User: Which surface does this minibinder cover on its target, a Colicin D immunity protein domain-containing protein from Paenibacillus?

Target: MIEIITKVETLFEAAILASNKADAKPFLSEIRSLEVSLNLTPYLRIVFNEFLAYAENASGQVKEKEHWKAAAEQSLYKLTSGLR

Starting binder: SIEVLEAILEFLKEQKDIIKEEKEEYEAQGGKGPGPYTDFEYSEIIARLAIAIAVVETLIDILKNQ

Modelled complex:
Amino acid sequence: MIEIITKVETLFEAAILASNKADAKPFLSEIRSLEVSLNLTPYLRIVFNEFLAYAENASGQVKEKEHWKAAAEQSLYKLTSGLR
Amino acid sequence: SIEVLEAILEFLKEQKDIIKEEKEEYEAQGGKGPGPYTDFEYSEIIARLAIAIAVVETLIDILKNQ
């Protein structure tokens, strides 16, 4: 559980730092592949997808990067709190 | 019913694809064009559609596991 969460966080940071959305896509896809390993409840499955949507919006060169990054971080906090 | 939810899912996926294509065209034109939305609004609509799709997919999975 903690190892998977740490991997999600590492991949999220990599997606944020990517130069453009195309370079971020592999990192976001790998996060999506980890969903099955988290055994999410219906609610947390929705939170997970909310996180990914905001992370995608935050990736690359975007005008409102800090807004989408903060939204993604809030969703990730909801996810990790629900898994405790 | 599952059939209705599947029709809604396909509609939402189609709408998300349409909006993503519009956003790509808008960005290719340097953010200048007679598009109906700003950069922020495109991003917000796409995120809302992704969340809605996740909700509908989750409901379908719950019903199929009964």

Expert: It covers a mostly helical face, running from the target's Pro42, Arg45 and Ile46, past Glu50 and Tyr54, to His67 and Trp68. The 66-residue binder lays its second helix along this strip. All structures and binding effects here come from evaluating computed models, not from measurement.

User: What do the binder mutations Glu44Gln and Ile51Leu do in the first round?

Expert: They rank far worse than the start. Originally, Glu44 rests against the target's Trp68 and Ile51 against its Glu50. Both changes are chemically modest, yet the variant cannot be placed reliably, so there are no new contacts to explain the loss.

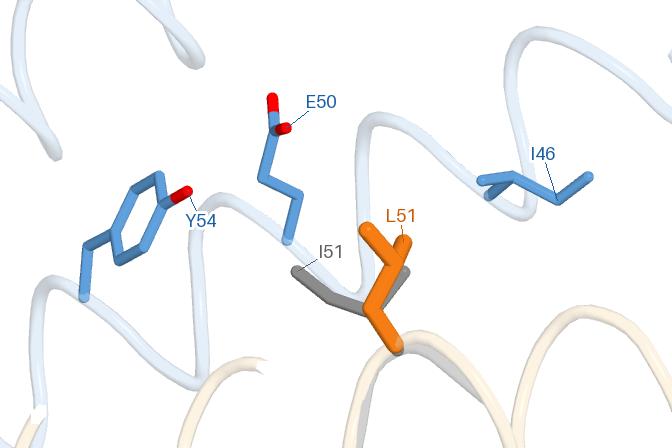
Ile51Leu is shown with the old side chain gray, the new one orange, and target residues Ile46, Glu50 and Tyr54 blue. These views use one predicted model apiece and draw its polar contacts as dashes; the discussion ignores those that don't recur across predictions.

User: What about Lys23Phe with Ile51Tyr?

Expert: This pair is predicted to bind far more weakly. Replacing Lys23 removes a positive charge near the target's Lys21, but no dependable binding arrangement emerges. Tyrosine may be too bulky where Ile51 meets the target's Glu50, though either mutation could be responsible.

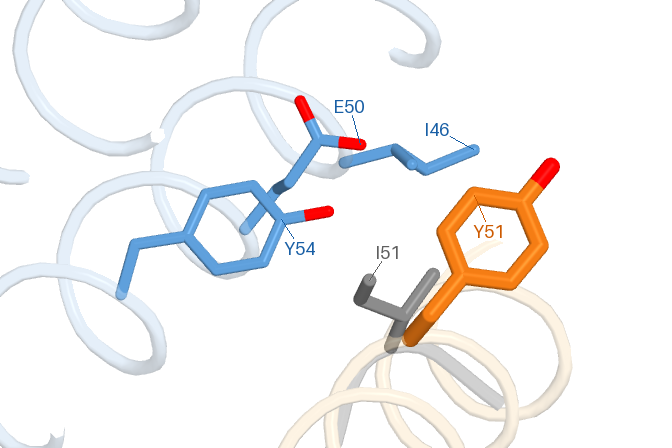
Ile51Tyr is shown with target residues Ile46, Glu50 and Tyr54.

User: And Ala50Ile with Thr58Val?

Expert: That design ranks better and becomes the parent, the base for further mutations. Ala50 only grazes the target's Ala53, whereas Ile50 presses against both it and Asn49. Val58 keeps threonine's contact with the target's Pro42 and adds Arg45 and Ile46. Binder Ala54 also reaches Ile46. The added nonpolar packing plausibly outweighs binder Ile62 leaving Pro42 and binder Asp39 nearing the target's like-charged Glu64.

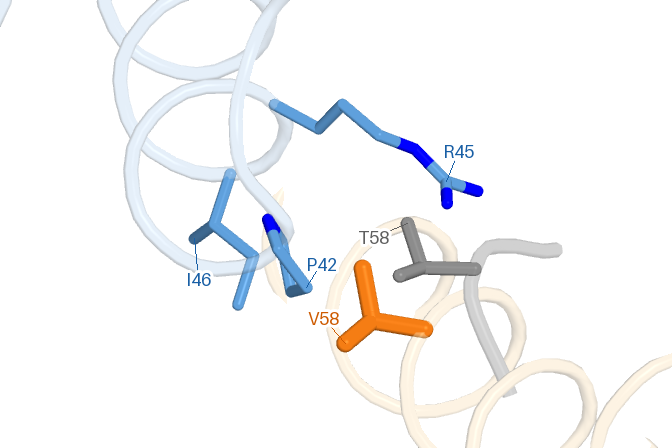
Thr58Val is shown with target residues Pro42, Arg45 and Ile46.

User: How do Glu21Asp and Val58Thr compare with that parent?

Expert: They are expected to hurt. Position 21 has no lasting target contact either way. Thr58 retains only the target's Pro42, and although binder Ile62 regains that residue, Ile50 loses the target's Asn49 and Ala54 its Ile46. This suggests that valine's methyl suits the patch better than threonine's hydroxyl.

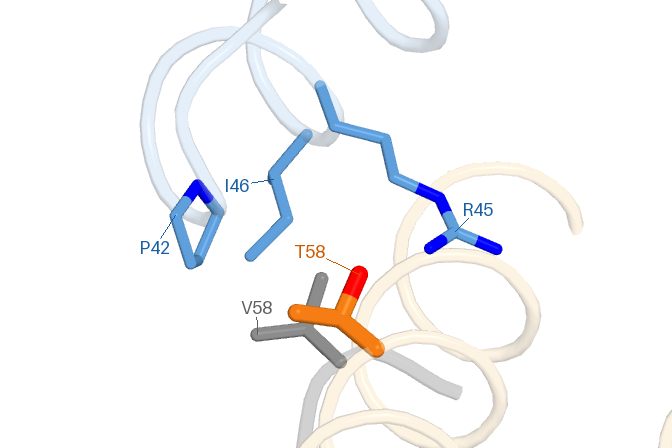
Val58Thr appears beside target residues Pro42, Arg45 and Ile46.

User: What happens with Val55Phe and Val58Tyr?

Expert: The result is expected to be a far weaker binder. Both valines sit against the target's Ile46, and the aromatic variant has no trustworthy placement. The rings probably need more room than this patch offers.

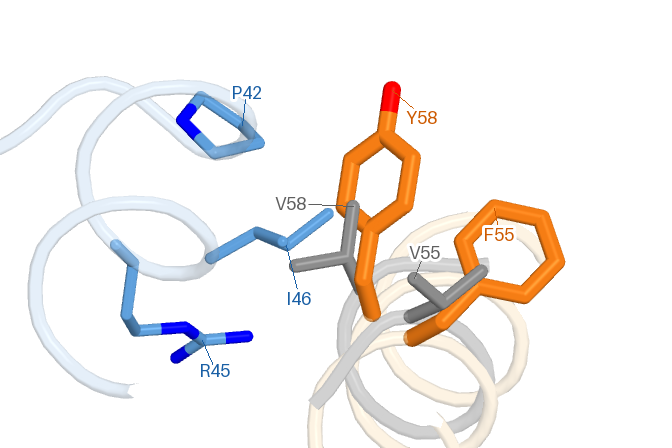
Val58Tyr and Val55Phe appear with target residues Pro42, Arg45 and Ile46.

User: How about Ser43His and Ala47Thr?

Expert: They rank about level with the parent, which stays. His43 keeps the target's Trp68 but trades a backbone hydrogen bond to its Asn57 for packing. Thr47 keeps the target's Tyr54, adds Ala53 and hydrogen-bonds to Asn57. Binder Glu44 and Ile50 lose their hold on Trp68 and Asn49 respectively, so gains and losses may cancel.

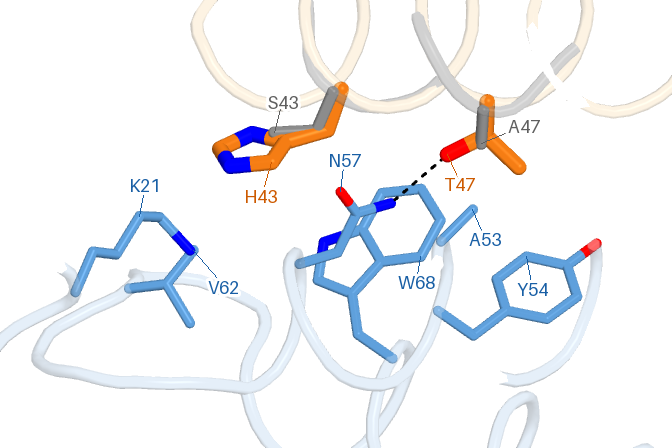
Ser43His and Ala47Thr appear with target residues including Ala53, Tyr54, Asn57 and Trp68.

User: And Arg48Asp with Ile50Thr?

Expert: Predicted binding is about unchanged, and the parent is kept. Neither residue at 48 steadily engages the target. Thr50 still meets the target's Ala53 but not Asn49, suggesting that this contact is dispensable.

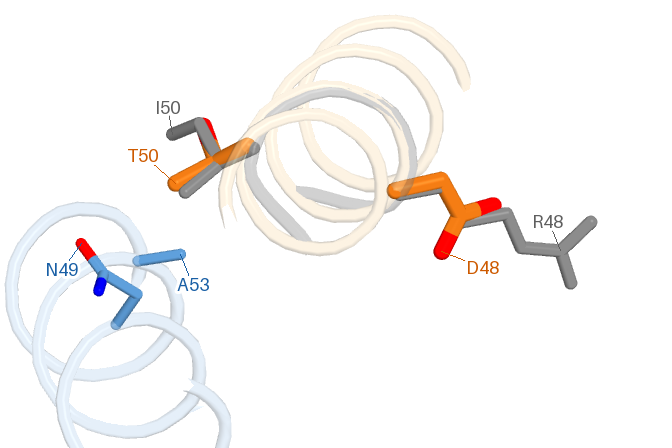
Ile50Thr and Arg48Asp are drawn with target residues Asn49 and Ala53.

User: What does a round with Lys13Gln and Val58Ile give?

Expert: It ranks far worse. Position 13 stays out of the interface, and Ile58 touches the same target residues as valine. However, binder Ile50 loses the target's Asn49, and Ala54 its Ile46. The extra carbon may prop the helix away, though the contacts only partly explain so large a drop.

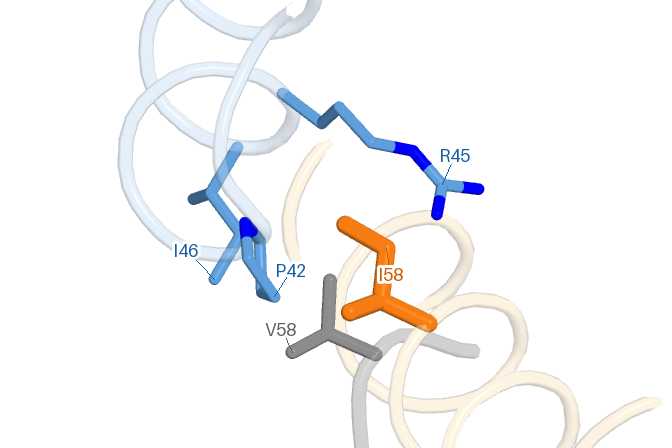
Val58Ile is drawn with target residues Pro42, Arg45 and Ile46.

User: What about Glu44Ser and Ala54Leu?

Expert: They are expected to hurt badly. In the parent, Glu44 leans on the target's Trp68, and Ala54 tucks against its Ile46 and Asn49. The variant has no reliable fit, perhaps because serine is too short, leucine too large, or both.

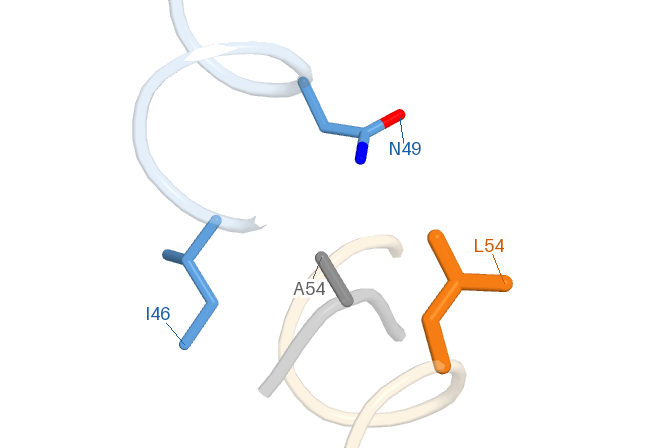
Ala54Leu is shown beside target residues Ile46 and Asn49.

User: And Ser43Glu with Glu57Trp?

Expert: This variant is predicted to bind much more weakly. The parent's Ser43 contacts the target's Asn57 and Trp68, while binder Glu57 just brushes the target's Arg45. The larger replacements might crowd the interface, but the modelled arrangement is too uncertain to tell.

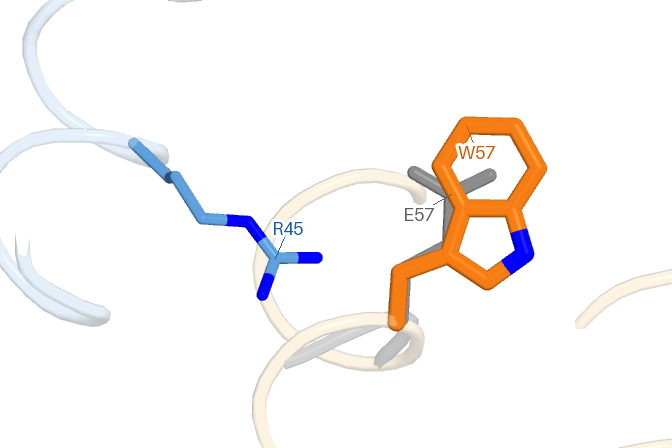
Glu57Trp is laid onto the parent's pose, with target residue Arg45.

User: How do Ile19Lys and Tyr26Leu fare?

Expert: Together they are expected to help, and both enter the parent. These first-helix positions make no persistent target contact before or after, so the contacts do not explain the gain. An effect on the binder's own fold is possible.

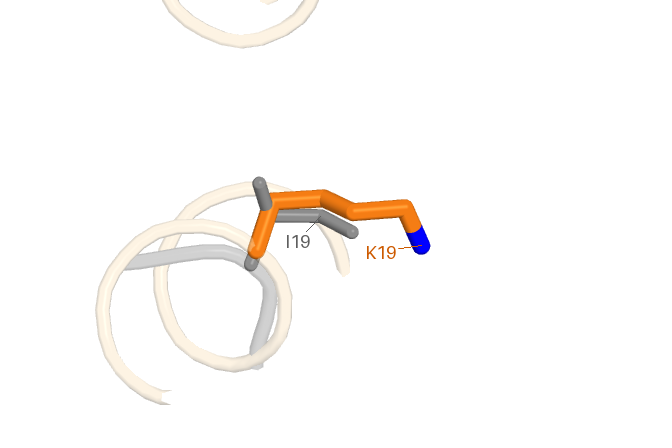
Ile19Lys is shown with no target residue close enough to draw.

User: What about Glu10Asp and Glu21Asp?

Expert: They rank about the same as the parent and are not carried forward. Both shorten a first-helix side chain while keeping its charge, and neither position engages the target in either form.

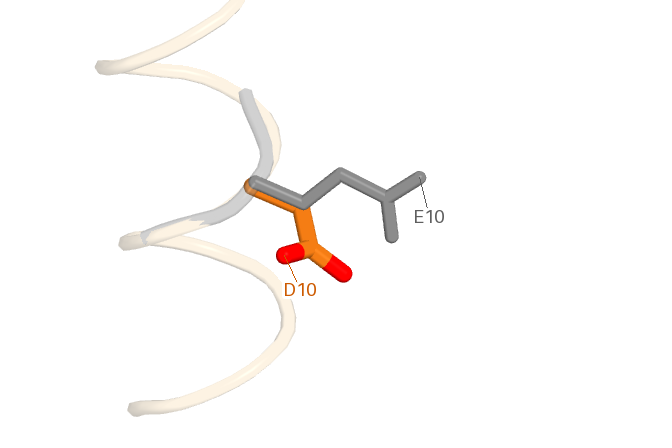
Glu10Asp is shown without target residues, none being near enough.

User: And Ala47Met with Ala54Ile?

Expert: That is expected to be a much weaker binder. Met47 extends beyond the target's Tyr54 to Ala53, Asn57 and Trp68, and Ile54 keeps alanine's partners. Other contacts appear, including a hydrogen bond from binder Glu44 to the target's His67. Yet binder Ser43 loses its backbone bond to Asn57, and Ile50 leaves Ala53. The added bulk may unseat the helix even while touching more of the target.

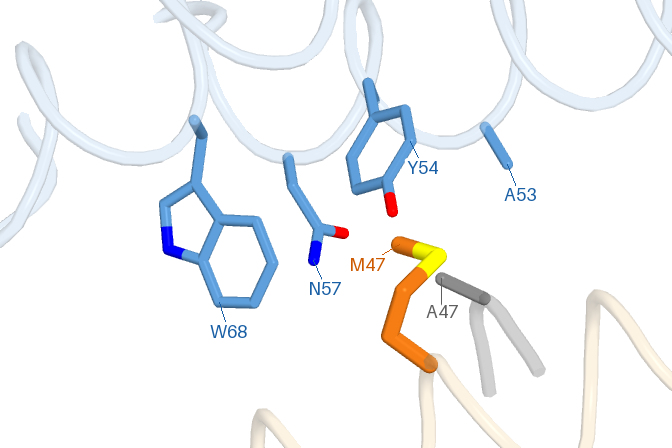
Ala47Met appears with target residues Ala53, Tyr54, Asn57 and Trp68.

User: What do Phe40Asp and Ser43Asp do?

Expert: They rank worse. Phe40 lies against the target's Glu64, His67 and Trp68, whereas Asp40 gives up that packing and puts a negative charge near Glu64, although binder Asp39 is no longer close to it. Asp43 preserves serine's contacts and adds packing against the target's Asn57, making the missing ring the likelier cause.

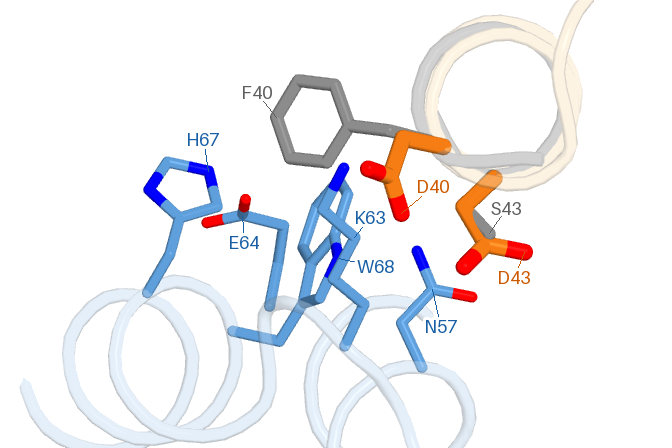
Phe40Asp and Ser43Asp appear with target residues including Asn57, Glu64, His67 and Trp68.

User: How about Ile51Arg and Asp61Glu?

Expert: The pair is predicted to bind more weakly. Arg51 replaces packing against the target's Glu50 with a salt bridge and also touches its Ile46. Glu61 maintains the salt bridge to the target's Arg45, but binder Val58 loses contact with that arginine. The new charge pair apparently fails to repay the disturbed packing.

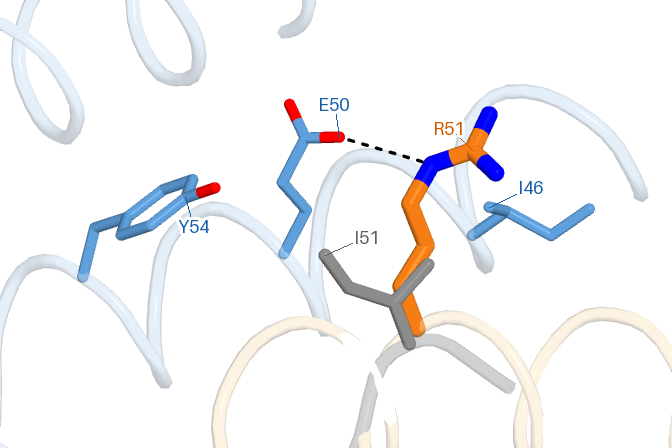
Ile51Arg is drawn with target residues Ile46, Glu50 and Tyr54.

User: And Gly35Ser with Arg48Asn?

Expert: This design is predicted to bind more tightly and becomes the parent. Position 35 lies in a loop and 48 in the second helix. Neither holds a target contact before or after, leaving the gain unexplained.

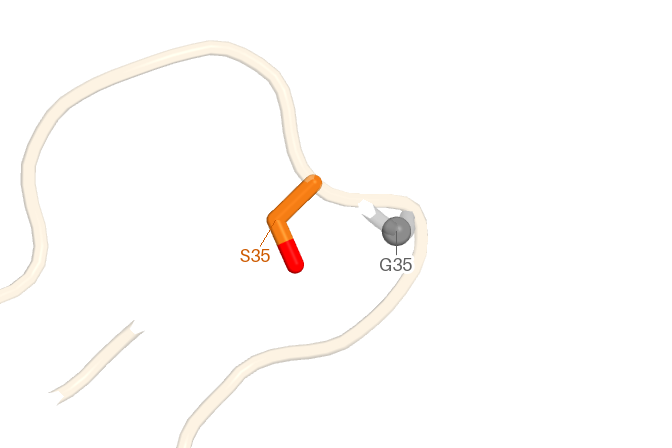
Gly35Ser is shown with no target residue within drawing range.

User: What about Phe40Ile and Ile51Leu?

Expert: They rank far worse. The ring against the target's His67 and Trp68 disappears, the side chain beside its Glu50 changes shape, and no convincing complex forms. Both variants containing Ile51Leu fare this way, which casts suspicion on it without isolating it.

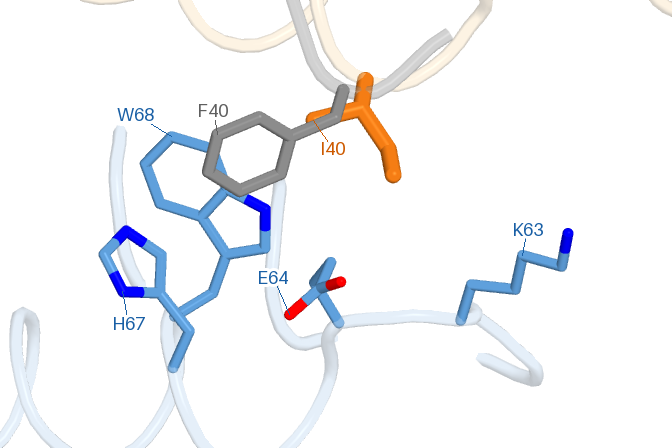
Phe40Ile is drawn with target residues Lys63, Glu64, His67 and Trp68.

User: Which design comes out best overall?

Expert: The one carrying Ile19Lys, Tyr26Leu, Gly35Ser, Arg48Asn, Ala50Ile and Thr58Val. It ranks far better than the start, and its interface is predicted with confidence.

Final binder: SIEVLEAILEFLKEQKDIKKEEKEELEAQGGKGPSPYTDFEYSEIIANLIIAIAVVEVLIDILKNQ

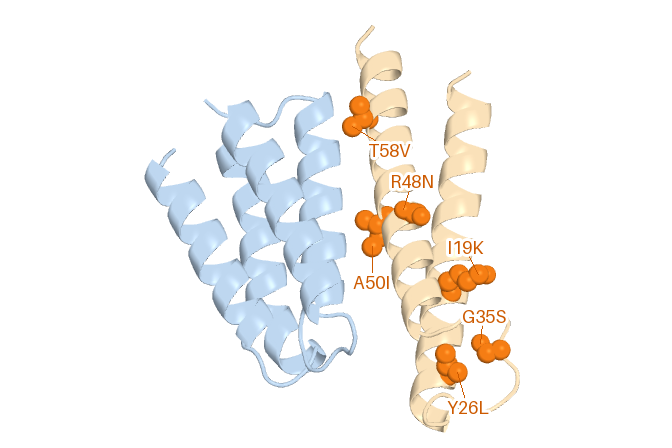
The whole complex shows the target in pale blue, the binder in pale orange, and side chains changed from the start as orange spheres.

User: So what does this target want from a binder?

Expert: The predictions favor a closely seated helix with compact side chains along its middle. At one end, they favor aromatic Phe40 against the target's His67 and Trp68, with Ser43 and Glu44 also meeting that tryptophan. Centrally, they favor small residues at binder positions 47 and 54, alongside Ile51 and Val55. At the other end, Val58 fits the target's Pro42, Arg45 and Ile46, while binder Asp61 pairs with that arginine.

There is some latitude: His43 with Thr47 is tolerated, as is Thr50 with Asp48, and changes outside the interface can help. The predictions argue against enlarging 54, 55 or 58, making 58 polar, placing methionine at 47, removing the ring at 40, or replacing Ile51. Because the mutations come in pairs, each of these single-position preferences remains an inference.